# Substitutions in a minibinder against RuvA

The target is the Holliday junction branch migration complex subunit RuvA from Eubacteriales.

Target sequence: MYSYIKGTLEERDDLSITVENNGVGYLINMPFALSSELGHLGTEVKVYVYQSVKEDDISLFGFNTKDSKDMFLRLITVNGVGPKVAHSICSQISPEKFAMAVISGNVAALTQVKGLGKKGAERIIVDLKDKMKEESIAGRGKSVAVVEDPKASVDYQISPEADTQVIRDAEDALVMLGYKAELAVEAVAHSYEDGIALEDLIKKSLKAASGGKFA

Starting binder sequence: HKLSEKEKELLDAAENFYKAYDALEANDDKGDLDIYDAYNDAAEALLDAAEAADRDAKANGEISELADIVLFEDGYTSDEFREKIEEYKKEYGQ

The two are predicted to dock like this:
């Protein structure tokens, strides 16, 4: 299964791109809303892909970032969400805004996606919250602090209870997007500042986690 | 503008999508997974029909307004788009 395709951007239309690697042109489904960020024809690009295999069809769905592909992988686990619908959602809402909507239960934010109504949005939120809860329980209390990090437990060094909730919500958002709980805790701790809004904390934490290095 | 065969298929897919969308939105049984699958199937069929109409129009040096609305514009679940679908059906004999 392909993880990404790196090569020369040879063609781009409203619905797809072609990336050439070592003499092979890969046709990748990627709406212009996503592909417009790749730069000009003839440049080298790296496109994250999902390979969909059906009886008589093999297709590639393209993503401009790893976070967008991870969001897609979460979406296709939801009952009644197939690859085309999931890819359409990914083309219309950013991973961070999607994560915030799921964490906060904000149905209205998801219904801004074309073709997605209130009941569909509610199903996505419920199913993904249940999956996050299962993953959070498995890792909770056993994160970086379990390995006896030099710093004390987050429960002792984190700001008042209200700030603790914002921090946990940001950590959950990163986990929802596919980051391991350990990395999510570190990225949020690095990014946190007094009075930061949840959206800003998630944005800053995603940037830190994708950079792969903390000061 | 005369509707192509692909655009006629797109109108049919749009009507079926709205039936599935409205059925899901009226559903009070959150455990009825079949209705979510029916919505997804109708949504995928709509997107497939729009892609086919877009490619067919471009092959003839034309632009399909219907395909553009579904694929590239906002509001295809809006009342405005429903009214446009009904106008096309009434005007072109669907």
């Amino acid at each position: 299964m392909y993880s990404y395709i790196k090569g020369t951007l040879e063609e781009r239309d409203d619905l797809s791109i072609t990336v050439e690697n070592n003499g092979v042109g890969y046709l990748i489904n990627m709406p212009f809303a996503l592909s417009s960020e790749l730069g000009h024809l003839g440049t080298e690009v790296k496109v994250y892909v999902y390979q969909s295999v059906k009886e008589d069809d093999i297709s590639l769905f393209g993503f401009n970032t790893k976070d967008s592909k991870d969001m897609f992988l979460r979406l296709i686990t939801v009952n009644g969400v197939g690859p085309k619908v999931a890819h359409s959602i990914c083309s219309q809402i950013s991973p961070e805004k999607f994560a915030m909507a799921v964490i906060s239960g904000n149905v209205a934010a998801l219904t801004q996606v074309k073709g997605l109504g209130k009941k569909g949005a509610e199903r996505i939120i419920v199913d993904l919250k249940d999956k996050m809860k299962e993953e959070s329980i498995a890792g909770r209390g056993k994160s970086v602090a379990v390995v006896e990090d030099p710093k004390a437990s987050v429960d002792y060094q984190i700001s008042p209870e209200a700030d603790t909730q914002v921090i946990r919500d940001a950590e959950d958002a990163l986990v929802m997007l596919g980051y391991k709980a350990e990395l999510a805790v570190e990225a949020v701790a690095h990014s946190y500042e007094d009075g930061i809004a949840l959206e800003d904390l998630i944005k800053k934490s995603l940037k830190a986690a994708s950079g792969g290095k903390f000061a | 503008h005369k509707l192509s065969e692909k655009e006629k298929e797109l109108l049919d897919a749009a009507e079926n999508f709205y039936k599935a969308y409205d059925a899901l939105e009226a559903n009070d049984d959150k455990g009825d997974l079949d209705i979510y699958d029916a919505y997804n199937d109708a949504a995928e069929a709509l997107l497939d029909a729009a892609e086919a109409a877009d490619r067919d129009a471009k092959a003839n040096g034309e632009i399909s307004e219907l395909a553009d609305i579904v694929l590239f514009e906002d509001g295809y679940t809006s009342d405005e788009f429903r009214e446009k679908i009904e106008e096309y059906k009434k005007e072109y004999g669907q």

Every structure and effect comes from a model's prediction of the interface, not from measurement.

## p.Tyr76Leu

The substitution p.Tyr76Leu is expected to weaken the complex relative to the starting design. In a binder loop, Tyr76 rests against target Lys114 and Gly115 and hydrogen-bonds to the Lys114 backbone. Leucine keeps the packing but cannot form that bond, and binder Thr77 loses contact with target Gly115. These losses probably account for the decline, and the starting design remains the current lead.

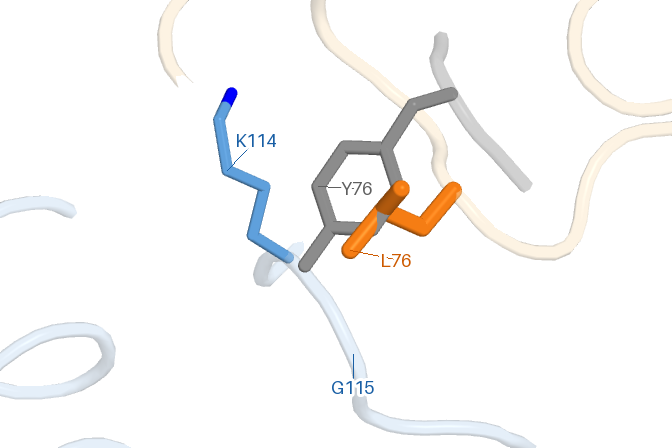
p.Tyr76Leu beside target Lys114 and Gly115, with the old side chain in gray, the new one in orange and target residues in blue. Only one of the repeated predictions is pictured each time, with dashes for its possible hydrogen bonds; only those that persist from model to model count as bonds in the text.

## p.Tyr21Gln

All told, the p.Tyr21Gln mutant is predicted to bind far more weakly. Tyr21, in binder helix 1, lies against target Gly117, whereas the glutamine mutant cannot be placed reliably. Glycine leaves the backbone exposed, so a flat ring plausibly covers it better than a flexible, polar amide does. Tyrosine is retained.

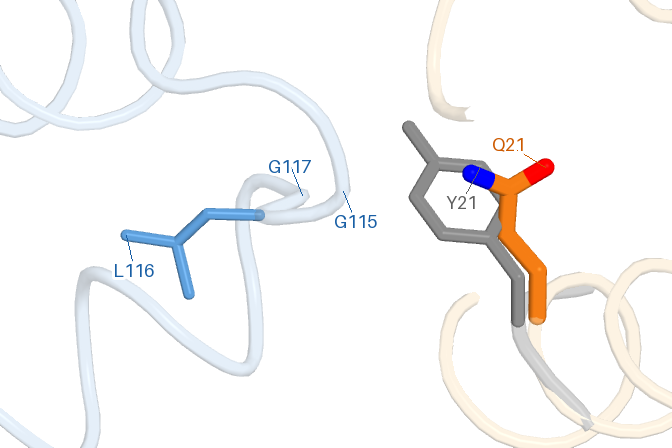
p.Tyr21Gln laid onto the earlier design's pose, with target Gly115, Leu116 and Gly117.

## p.Phe81Met

With p.Phe81Met in place, the modelled binder engages the target better. Phe81, in binder helix 4, has no consistent target contact, but methionine reaches target Lys114, perhaps because its flexible chain can follow the lysine's hydrocarbon stem.

The backbones of binder Ile69 and Val70 also gain hydrogen bonds to Lys114, and binder Leu47 meets target Val85. In exchange, binder Leu33 and Leu71 lose their packing against target Asn79 and Leu15, respectively, and binder Asn40 loses its bond to target Gly82. This mutant becomes the current lead.

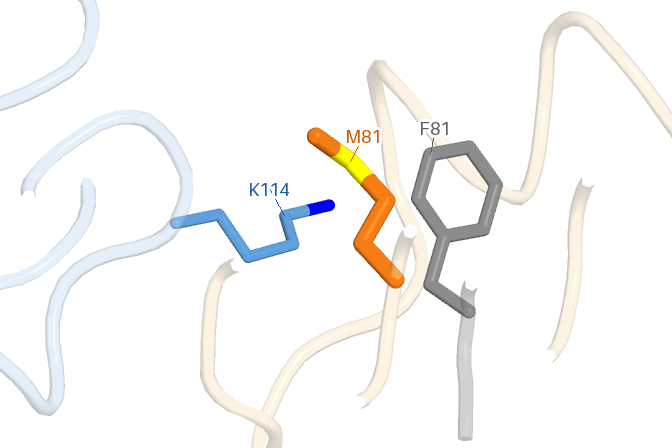
p.Phe81Met beside target Lys114, with the old binder laid onto the new pose.

## p.Gly31Asp

The substitution p.Gly31Asp is expected to weaken the complex greatly. Gly31 sits in a binder loop without lasting target contact, and the mutant has no dependable bound arrangement, so contacts do not explain the result. The loop may need a backbone conformation that glycine adopts more easily than aspartate. Glycine stays.

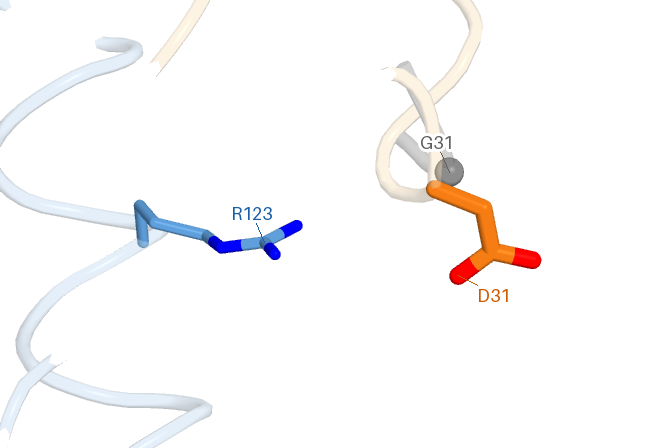
p.Gly31Asp laid onto the earlier design's pose, with target Arg123.

## p.Leu71Phe

Overall, the p.Leu71Phe mutant binds far more weakly in the prediction. Leu71, in binder helix 3, only grazes target Leu15 and Lys114, and with phenylalanine the binder's placement becomes uncertain. Such marginal contacts hardly explain so large an effect, although the bulkier ring may crowd the interface or the binder's own helices. Leucine is kept.

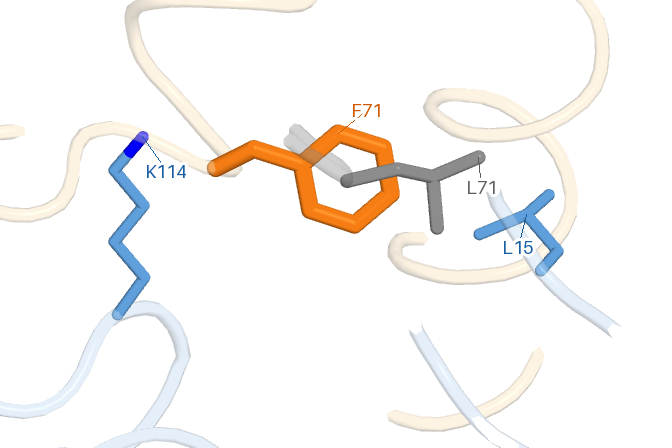
p.Leu71Phe with target Leu15 and Lys114.

## p.Arg55Phe

With p.Arg55Phe in place, predicted binding is much worse. Arg55, in binder helix 2, forms a salt bridge with target Asp13 and leans on target Leu15. The mutant yields no trustworthy pose and is set aside. Phenylalanine could offer nonpolar surface to the leucine but cannot pair with the aspartate, which suggests that charge matters at this acidic patch.

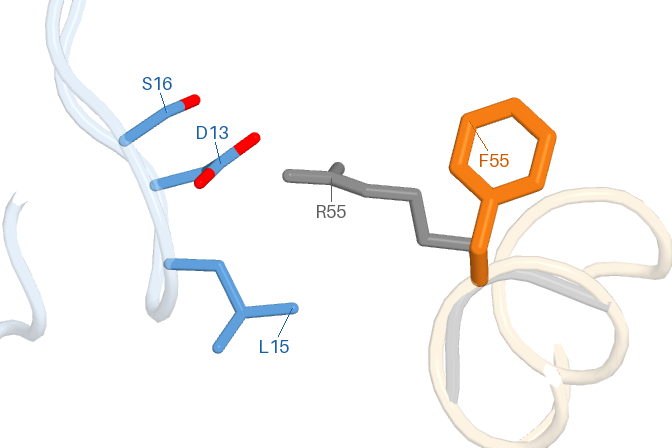
p.Arg55Phe laid onto the earlier design's pose, with target Asp13, Leu15 and Ser16.

## p.Asn40Asp

The substitution p.Asn40Asp is expected to weaken the complex severely. Asn40, in binder helix 2, sits against Gly80 in a target loop, while the mutant's position on the target is unresolved. Because the two side chains are nearly the same size, the likely cause is the new negative charge, which may be poorly solvated against the loop. Asparagine is retained.

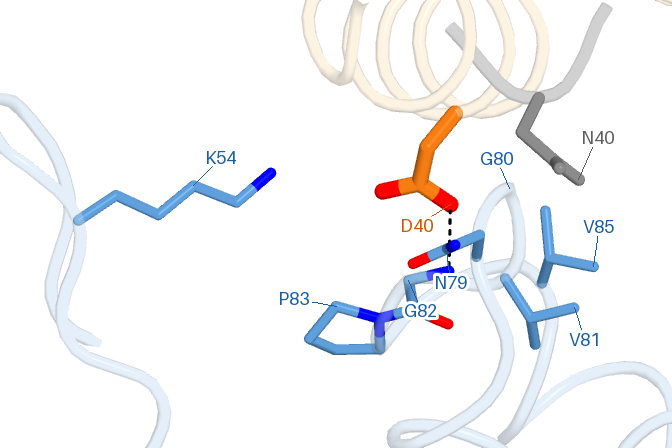
p.Asn40Asp with nearby target residues, including Asn79, Gly80, Val81 and Gly82.

## p.Ser78Thr

All told, the p.Ser78Thr mutant is predicted to bind more strongly. Ser78, in binder helix 4, hydrogen-bonds to the backbone of target Gly115 and Leu116. Threonine preserves this bonding and adds packing against Gly115, although binder Phe17 loses its contact with that glycine. The extra methyl group probably improves the fit while leaving the hydroxyl in position. The substitution joins p.Phe81Met in the current lead.

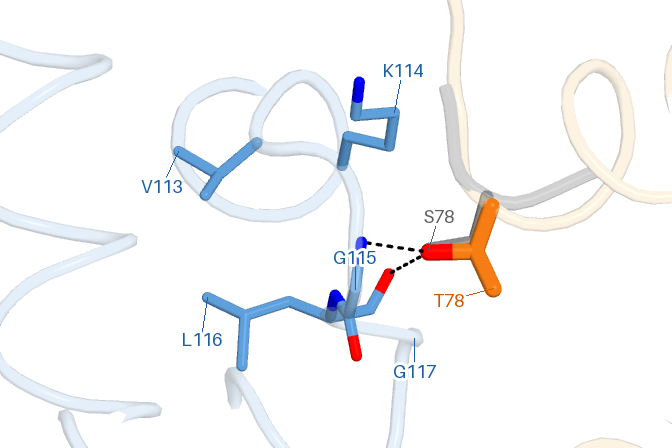
p.Ser78Thr beside the target loop from Val113 to Gly117.

## p.Asp54His

With p.Asp54His in place, the binder is predicted to hold the target better. Asp54, in binder helix 2, touches target Leu15 but places a negative charge near target Asp14. Histidine keeps the leucine contact, packs against Asp14 and hydrogen-bonds to it, plausibly replacing repulsion with attraction.

Elsewhere, binder Leu33 regains target Asn79, and binder Asn40 again bonds to the backbone of target Gly82. Binder Glu44 loses its packing against Gly82 and its bonds to the backbone of target Lys84 and Val85. This mutant becomes the current lead.

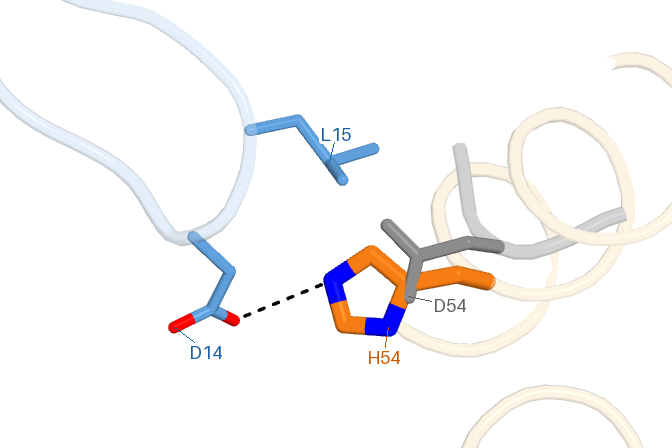
p.Asp54His with target Asp14 and Leu15.

## p.Asp48Lys

The substitution p.Asp48Lys is expected to leave the strength of the complex about unchanged. Asp48, in binder helix 2, packs against target Lys84 and forms a salt bridge with it. Lysine retains the packing, loses the bridge and approaches the like charge of target Lys54. The tolerance may arise because binder Glu51 also pairs with Lys84. The current lead stands.

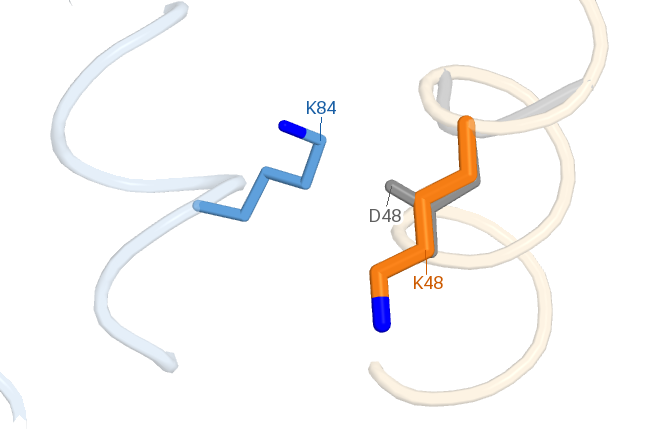
p.Asp48Lys beside target Lys84.

## p.Phe72Met

On balance, the p.Phe72Met mutant shows little difference in predicted binding. From binder helix 3, both phenylalanine and methionine lie against target Asp14 and Leu15. This patch appears to accept a sizeable nonpolar side chain whether or not it is aromatic. Phenylalanine stays.

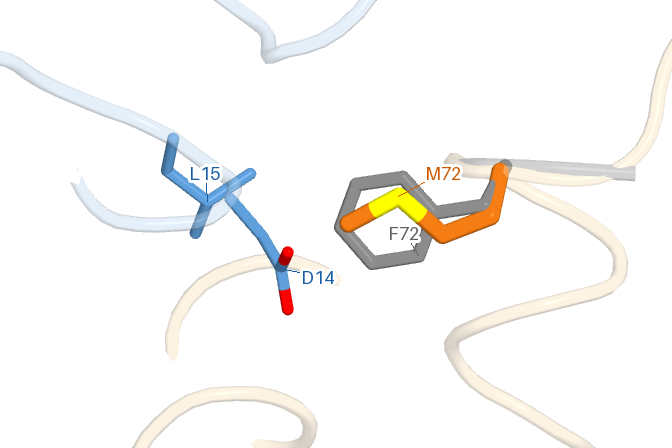
p.Phe72Met with target Asp14 and Leu15.

## p.Asn40Gly

With p.Asn40Gly in place, modelled binding is much the same. Binder Asn40 contacts target Gly80 and bonds to the Gly82 backbone, whereas glycine only brushes Gly80. New contacts may compensate: binder Tyr36 packs against target Asn79, binder Asp37 hydrogen-bonds to it, and binder Glu44 meets Gly82. Tolerance of glycine supports the inference that aspartate's charge, more than loss of the amide, caused the earlier decline. The substitution is not carried forward.

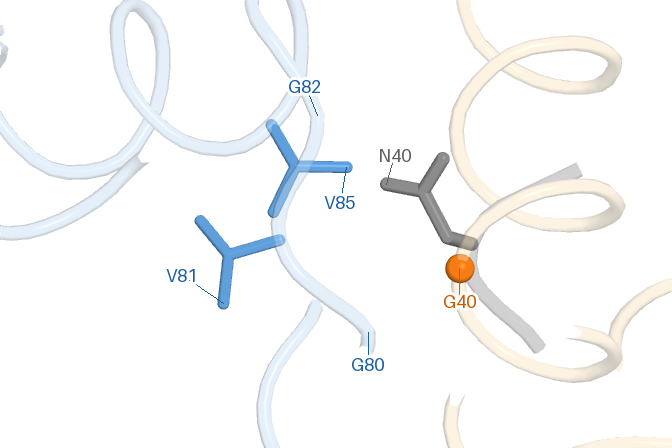
p.Asn40Gly with target Gly80, Val81, Gly82 and Val85.

## p.Tyr76Met

The substitution p.Tyr76Met is expected to leave the complex about as stable as before. Both side chains rest on target Lys114, although the mutant loses the salt bridge between binder Arg55 and target Asp13. In the current lead, Tyr76 already lacks its original hydrogen bond, which may explain why methionine is tolerated here while leucine was costly in the starting design. Side-chain shape could also contribute. Tyrosine is kept.

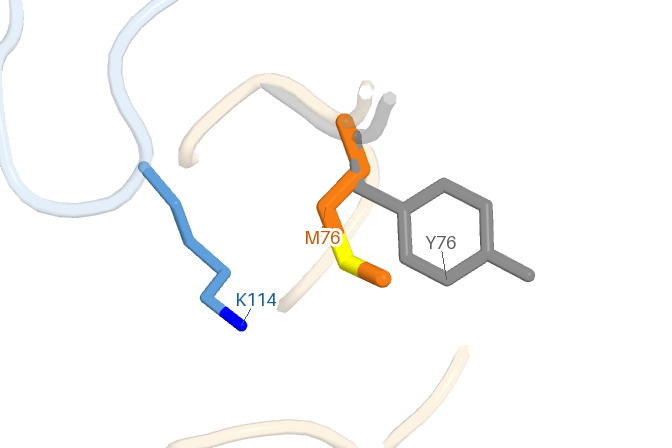
p.Tyr76Met beside target Lys114.

## p.Glu25Gln

All told, the p.Glu25Gln mutant is predicted to bind about as well as the current lead. Glu25, in binder helix 1, lies along target Gly117, Lys118 and Lys119 and hydrogen-bonds to the backbone of both lysines. Glutamine gives up only the packing against Lys118, so backbone bonding seems more important here than negative charge. Glutamate is retained.

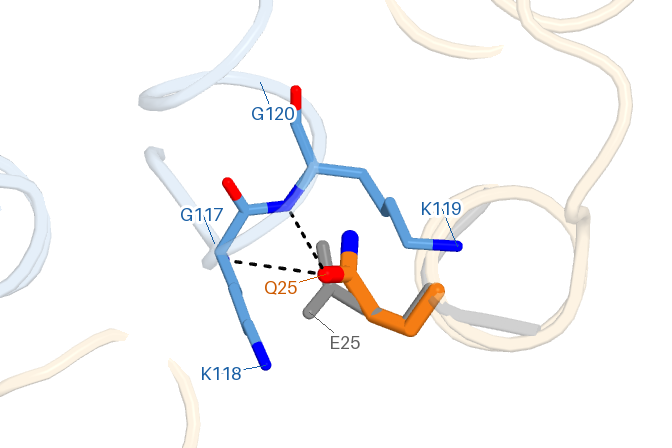
p.Glu25Gln with target Gly117, Lys118, Lys119 and Gly120.

## p.Asp68Gly

With p.Asp68Gly in place, computed binding is essentially unaltered. Position 68, in binder helix 3, makes only glancing contact with target Lys114 with either residue, which probably explains its tolerance. Binder Asn40 gains packing against target Val81 without evident benefit, and the current lead stands.

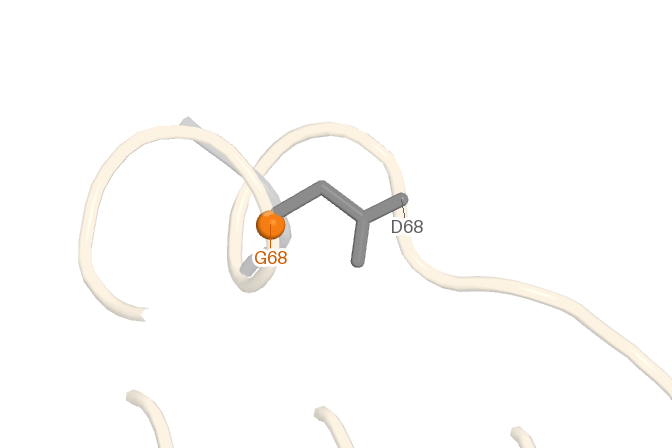
p.Asp68Gly, with no target residue close enough to be drawn.

## p.Tyr39Leu

The substitution p.Tyr39Leu is expected to have little effect on the strength of the complex. Tyr39, in binder helix 2, hydrogen-bonds to the backbone of target Gly115, while leucine makes no persistent target contact. The bond appears dispensable, perhaps because binder Thr78 also holds this loop. Tyrosine stays.

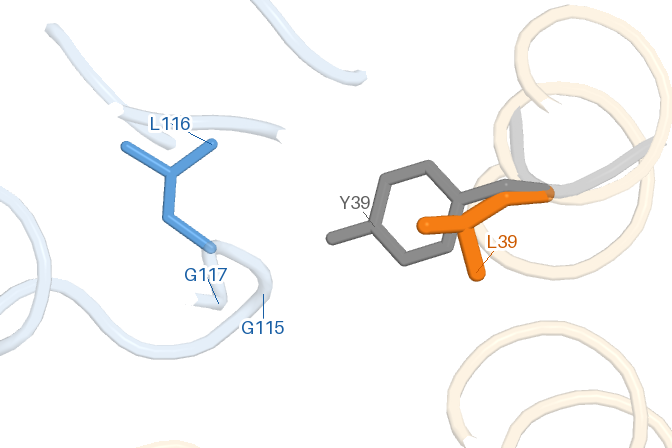
p.Tyr39Leu with target Gly115, Leu116 and Gly117.

## p.Asp54His + p.Ser78Thr + p.Phe81Met

The best design of the series carries p.Asp54His + p.Ser78Thr + p.Phe81Met. It ranks far above the starting design, and its interface is predicted with confidence.

Final binder sequence: HKLSEKEKELLDAAENFYKAYDALEANDDKGDLDIYDAYNDAAEALLDAAEAAHRDAKANGEISELADIVLFEDGYTTDEMREKIEEYKKEYGQ

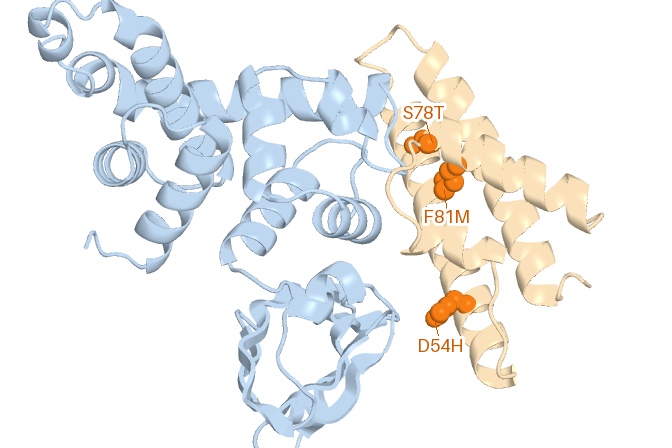
The whole final complex, with the target in pale blue, the binder in pale orange and side chains that differ from the start as orange spheres.

The predictions favor a binder that closely follows the target segment from Lys114 to Lys119. On the binder, this means an aromatic ring at position 21, glutamate or glutamine at 25 to bond with the target backbone, threonine at 78 to combine hydrogen bonding with packing, and flexible methionine at 81. Opposite target Asp13, Asp14 and Leu15, they favor histidine over aspartate at binder position 54, arginine at 55, and phenylalanine or methionine at 72.

Binder positions 39, 48 and 68 each tolerate the substitution tested, while 40 accepts glycine and 76 accepts methionine. The predictions argue most strongly against aspartate at 31 or 40, phenylalanine at 55 or 71, and glutamine at 21, and they also disfavor leucine at 76 in the starting design.